The target is a DNA-packaging protein from Paracoccaceae.

Target sequence: MTAPTLAGLQDHLSFTDDMAGYDVALLEQMLGAATATIERRLGFAVAVQFPAGWPDPLLLAVNMLAAHWYENREVTGAEAREIPFGVADIISDFRDWSF

Starting minibinder: SREERRILRDLKYILKLIIEIKDVELQKKMIKYFERLMNRAEGLMDEEFKRKAKERLEILKAATTEEEIRKAAEDFLDFLNQ

All the structures and binding effects that follow are computed, not measured.

## Step 1: Y33K

Binder Tyr33 lies against target Pro57, Asp89, Ile90 and Asp93, hydrogen-bonding to Asp93. What does Y33K do to the starting design, our initial template?

Predicted affinity decreases sharply, and no reliable bound structure emerges. Lysine could pair with the aspartates but probably cannot replace the ring's packing.

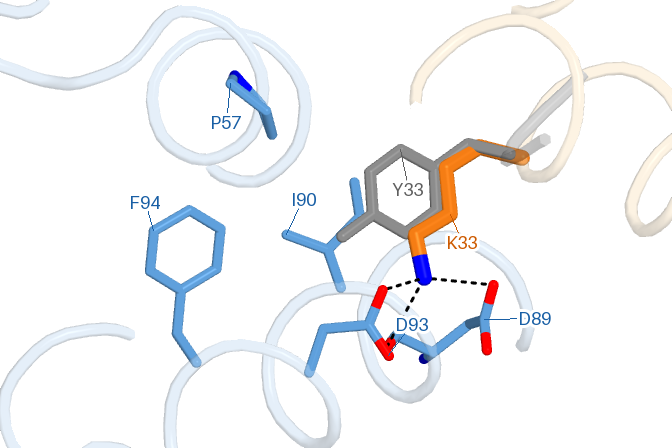
Y33K near target Pro57, Ile90 and Asp93, with the old side chain gray, the new one orange and target residues blue. Here and below, any dashes link polar atoms that lie close in one sampled model; some don't hold up in repeat predictions, and the text doesn't count them.

## Step 2: Y13S

Binder Tyr13 touches target Asp11, His12 and Leu60 and hydrogen-bonds to Asn63. What happens when Y13S shrinks it?

The design is predicted to bind far better and becomes the template. Ser13 and binder Arg9 both gain hydrogen bonds to target His12, though binder Lys16 loses its salt bridge to Asp11. A smaller residue may let the first helix settle more comfortably.

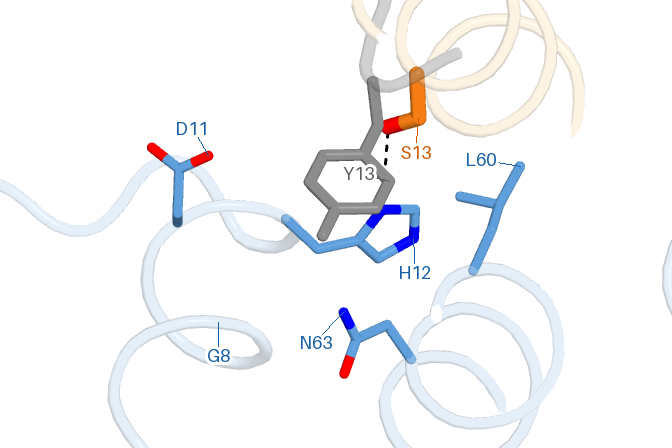
Y13S beside target Asp11, His12, Leu60 and Asn63.

## Step 3: R36S

On the binder's second helix, Arg36 rests on target Phe85 and pairs with Asp89. How does R36S fare?

It is predicted to be deleterious. Ser36 hydrogen-bonds to Asp89 and binder Arg40 takes over the salt bridge, but this apparently cannot replace the long side chain's reach to Phe85.

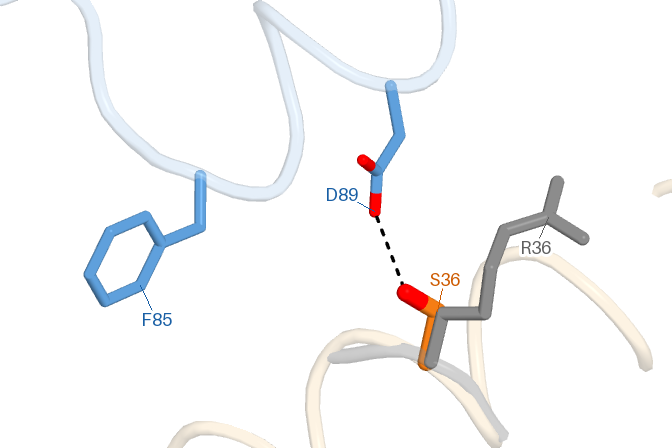
R36S with target Phe85 and Asp89.

## Step 4: Y33E

What if Y33E puts an acid where the binder's ring meets target Pro57, Asp89, Ile90 and Asp93?

Predicted binding is far worse, with no dependable placement on the target. Lost packing and repulsion from the aspartates are likely causes.

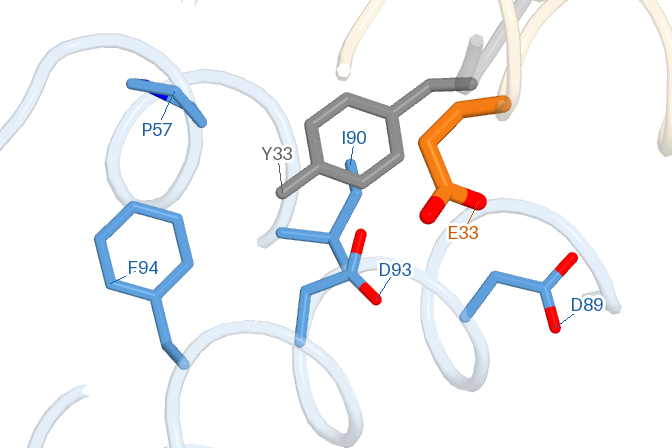
Y33E near target Asp89, Ile90 and Asp93.

## Step 5: L26F

Binder Leu26 touches target Pro57. What comes of enlarging it with L26F?

Predicted affinity decreases greatly. Phe26 reaches target Asp56 as well as Pro57, so the contacts alone do not explain the loss.

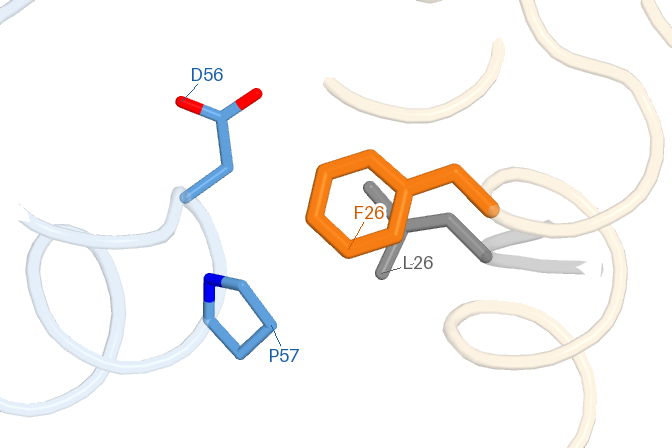
L26F beside target Asp56 and Pro57.

## Step 6: D10L, Y33D, R36K and R40E

Binder Asp10 touches target Met64, while Tyr33, Arg36 and Arg40 together cover target Pro57, Phe85, Asp89, Ile90 and Asp93. How do D10L, Y33D, R36K and R40E act together?

The combination is predicted to be strongly deleterious and yields no trustworthy complex. New acids facing an acidic surface are plausible culprits, but no single change can be blamed.

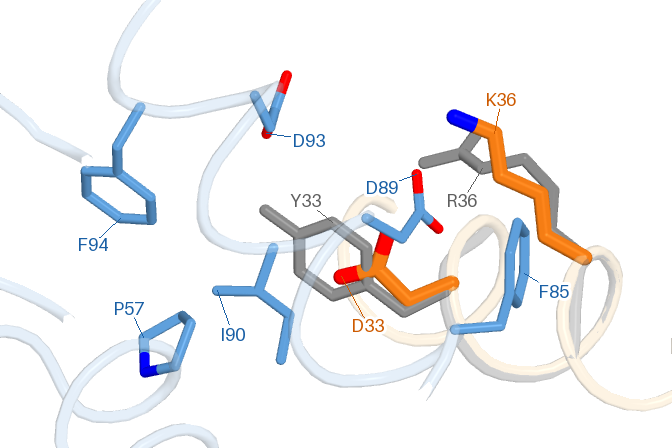
Y33D and R36K laid onto the template's pose, near target Phe85, Asp89 and Asp93.

## Step 7: Y33P

Binder Tyr33 spans target Pro57, Asp89, Ile90 and Asp93 from within a helix. What does Y33P do there?

The variant is predicted to bind worse. Pro33 retains only Asp89 and Ile90, while binder Leu26 and Met30 pick up target Trp97. The missing ring and hydrogen bond probably matter, and proline may strain the helix.

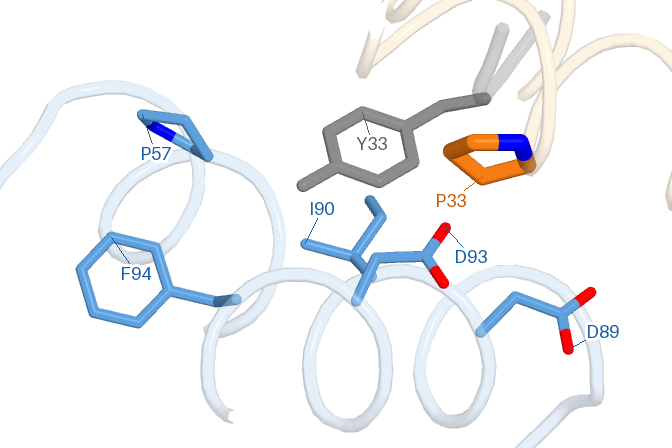
Y33P near target Pro57, Asp89, Ile90 and Asp93.

## Step 8: R40H

Binder Arg40 leans on target Phe85. How does R40H compare?

Predicted affinity increases, and the change joins the template. His40 touches the same residue, so the reason is uncertain, though its compact ring may suit an aromatic neighbor.

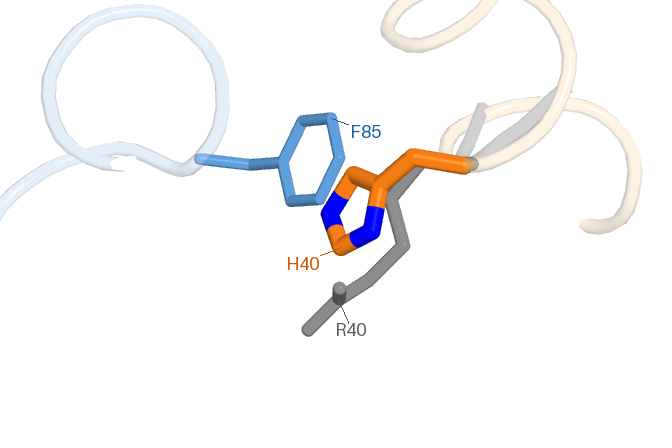
R40H beside target Phe85.

## Step 9: Y33L

In this template, Tyr33 contacts target Pro57 and Ile90 and hydrogen-bonds to Asp93. What about a hydrophobic replacement, Y33L?

It is predicted to bind far worse. Leu33 touches target Asp89 and Ile90 but misses Pro57 and Asp93, and binder Lys29 loses its salt bridge to Asp93. Hydrophobicity alone seems insufficient here.

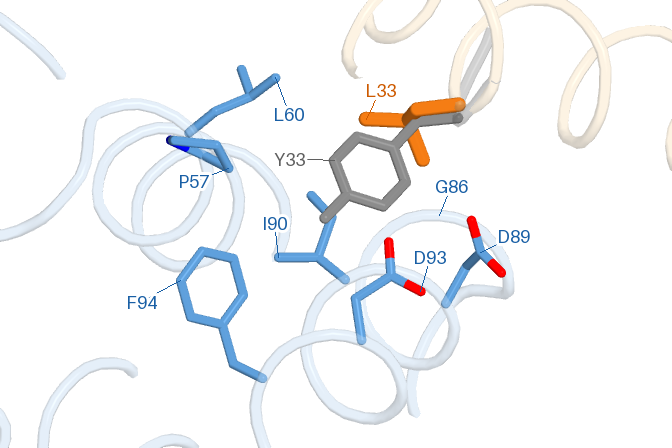
Y33L among target Pro57, Asp89, Ile90 and Asp93.

## Step 10: L17E

Binder Leu17 sits against target Asp56 and Leu60. What follows when L17E adds a charge?

Predicted affinity decreases. Glu17 still touches Leu60, but its negative charge lies close to Asp56, which probably repels it.

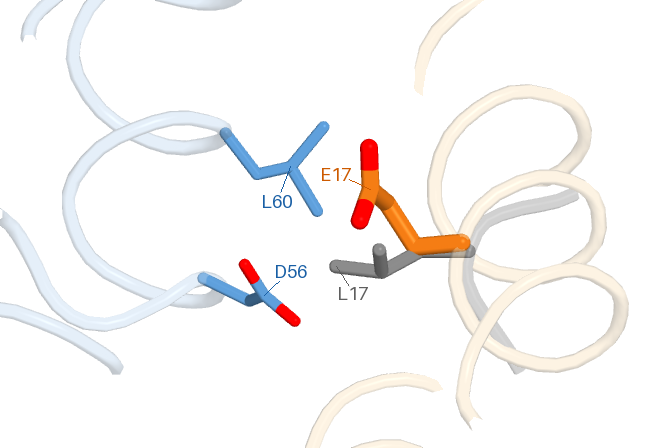
L17E with target Asp56 and Leu60.

## Step 11: R6T

Binder Arg6 lies along target His68 and Pro84. Does shortening it with R6T matter?

The change is predicted to be neutral and is not kept. Thr6 retains both neighbors and hydrogen-bonds to His68, suggesting that arginine's length and charge are dispensable.

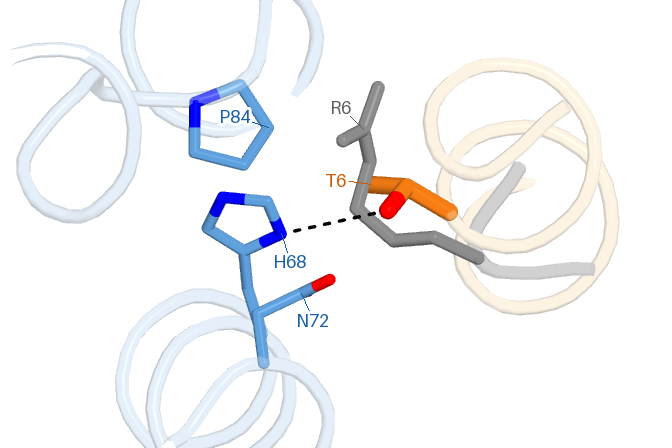
R6T near target His68 and Pro84.

## Step 12: K29R

Binder Lys29 forms a salt bridge with target Asp93. What is the effect of K29R?

Predicted affinity is about the same, so the template stands. Arg29 preserves the bridge and adds contact with target Phe94, apparently to little effect.

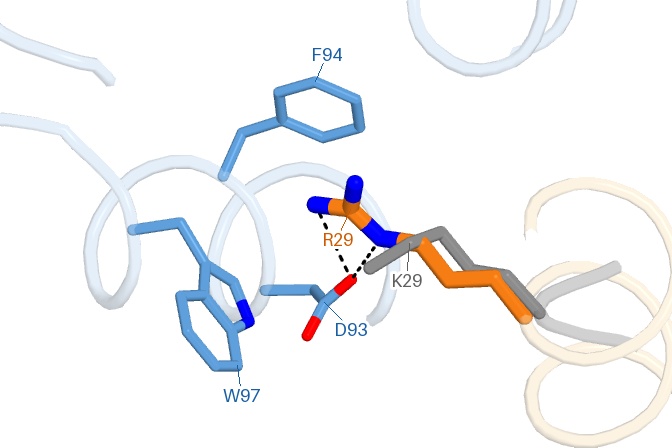
K29R beside target Asp93 and Phe94.

## Step 13: R9P

Binder Arg9 hydrogen-bonds to target His12 and pairs with Glu71. How does the design respond to R9P?

The predicted effect is neutral, and Arg9 stays. Pro9 makes no lasting contact, but binder Arg6 now pairs with Glu71, and binder Glu3 hydrogen-bonds to the backbone of target Phe85. These shifts may compensate.

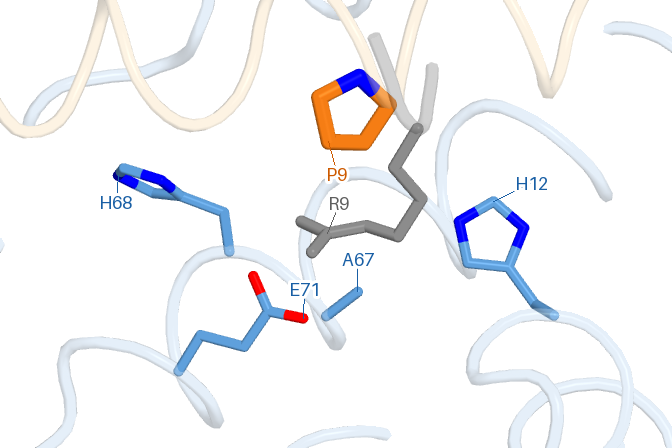
R9P near target His12 and Glu71.

## Step 14: D10E, K16R, K29M and Y33M

Binder Asp10 touches target Met64, Lys16 grazes target Ser14, Lys29 pairs with target Asp93, and Tyr33 meets target Pro57, Ile90 and Asp93. What do D10E, K16R, K29M and Y33M do together?

Predicted affinity decreases steeply. Glu10 keeps Met64, Arg16 has no stable partner, Met29 trades its salt bridge for target Pro57 and Phe94, and Met33 holds only Ile90. Earlier steps point to the lost tyrosine, though this one does not isolate it.

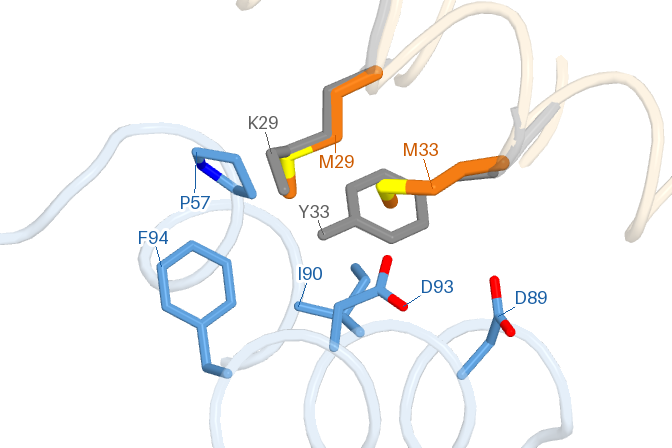
Y33M and K29M near target Pro57, Ile90, Asp93 and Phe94.

## Step 15: K16R

Binder Lys16 only brushes target Ser14. What does K16R do alone?

It is predicted to be neutral and is left out. Arg16 merely skims target Asp11 and His12, consistent with a peripheral position.

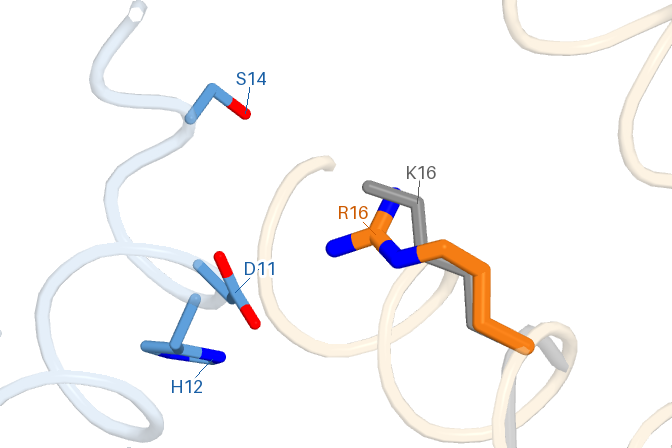
K16R with target Asp11, His12 and Ser14.

## Step 16: L17Q

What if L17Q makes binder Leu17, which rests on target Asp56 and Leu60, polar but uncharged?

The design is predicted to bind worse. Gln17 hydrogen-bonds to the backbone of Asp56 but leaves Leu60. Together with L17E, this suggests that the position favors nonpolar packing.

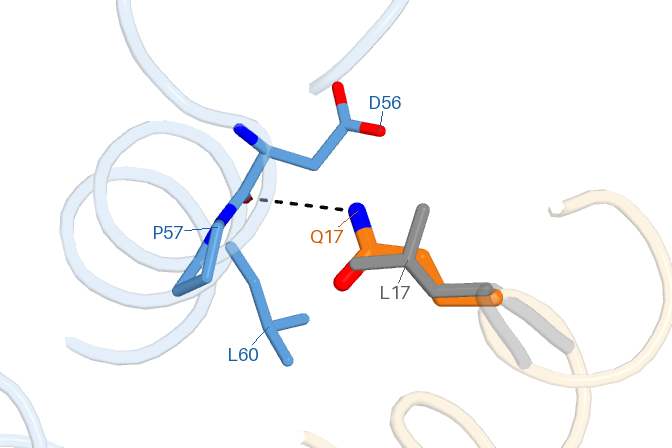
L17Q beside target Asp56 and Leu60.

## Step 17: R6Y, S13Y, K29M and L37I

Binder Arg6 touches target His68 and Pro84, Ser13 hydrogen-bonds to target His12, Lys29 pairs with target Asp93, and Leu37 grazes target Phe85 and Gly86. How do R6Y, S13Y, K29M and L37I fare?

The set is predicted to be deleterious. Tyr6 meets target Glu71 and Asn72, Tyr13 regains its original contacts, Met29 touches target Pro57, and Ile37 reaches target Met64 and Gly86. Undoing Y13S is a likely cost, but the other changes may contribute.

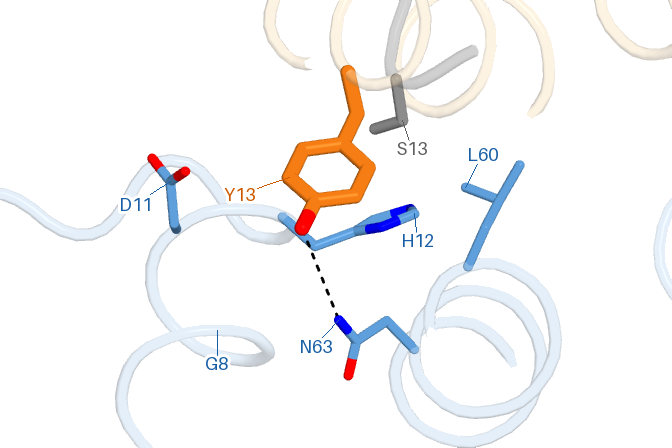
S13Y near target Asp11, His12, Leu60 and Asn63.

## Step 18: R2K

Binder Arg2 hydrogen-bonds to target Asn72. Does R2K make a difference?

Predicted affinity hardly moves, and the template keeps arginine. Lys2 makes the same bond, which probably explains the tie.

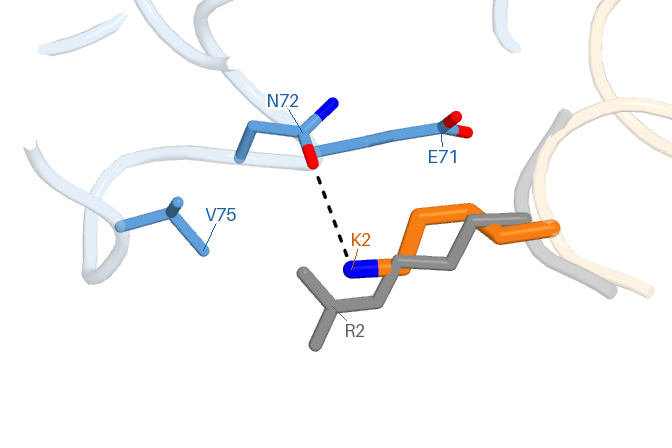
R2K beside target Glu71, Asn72 and Val75.

## Step 19: L17F, K22E, K29M and A41N

Binder Leu17 contacts target Asp56 and Leu60, and Lys29 pairs with target Asp93. The binder's Lys22, in a loop, and Ala41, in the second helix, have no persistent contacts. What results from L17F, K22E, K29M and A41N?

The combination is predicted to be beneficial and becomes the template. Phe17 keeps its neighbors and adds target Leu59, Met29 moves to target Pro57, and Glu22 and Asn41 remain unengaged. Binder Asp10 also gains a hydrogen bond to target His12. Broader hydrophobic packing by Phe17 is a plausible reason, but the credit belongs to the group.

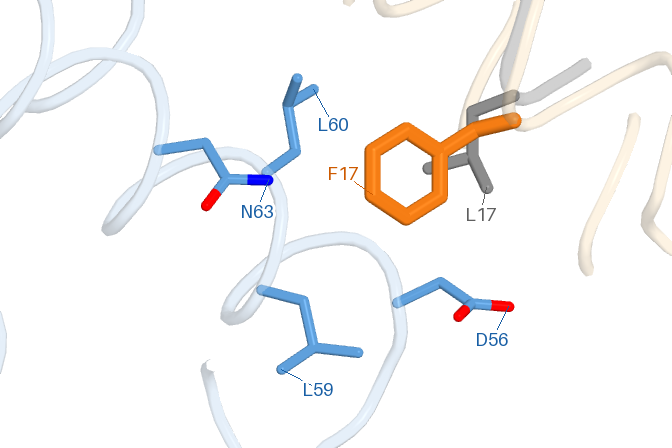
L17F among target Asp56, Leu59 and Leu60.

## The resulting design

The best design carries Y13S, L17F, K22E, K29M, R40H and A41N, and is predicted to bind far better than the start.

Final sequence: SREERRILRDLKSILKFIIEIEDVELQKMMIKYFERLMNHNEGLMDEEFKRKAKERLEILKAATTEEEIRKAAEDFLDFLNQ

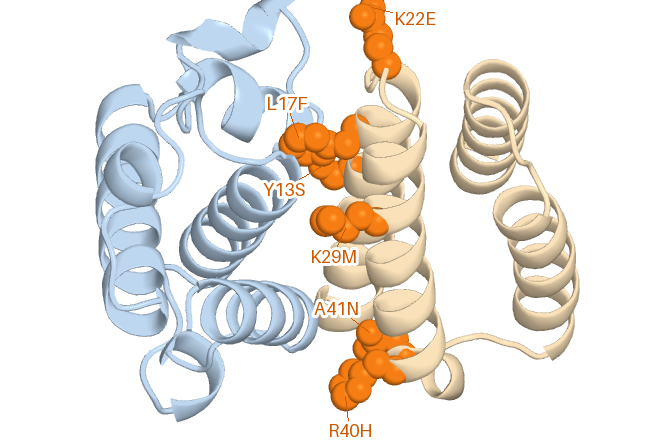
The final complex, with the target pale blue, the binder pale orange and side chains that differ from the start as orange spheres.

## What this target wants

Above all, the predictions favor tyrosine at binder position 33, where it covers target Pro57 and Ile90 and hydrogen-bonds to Asp93. Every replacement tried lowers predicted affinity. Along the same helix, they favor arginine over serine at 36, facing target Phe85 and Asp89, histidine over arginine at 40, and leucine over phenylalanine at 26.

On the binder's first helix, they favor small, polar serine at 13, beside target His12, and a hydrophobic residue at 17, against target Leu60. Phenylalanine there is supported only as part of a group. Binder positions 2, 6, 9, 16 and 29 each tolerate the single change tried.

The predictions argue against bulky rings at binder positions 13 and 26, polar residues at 17, and acids facing target Asp56, Asp89 or Asp93.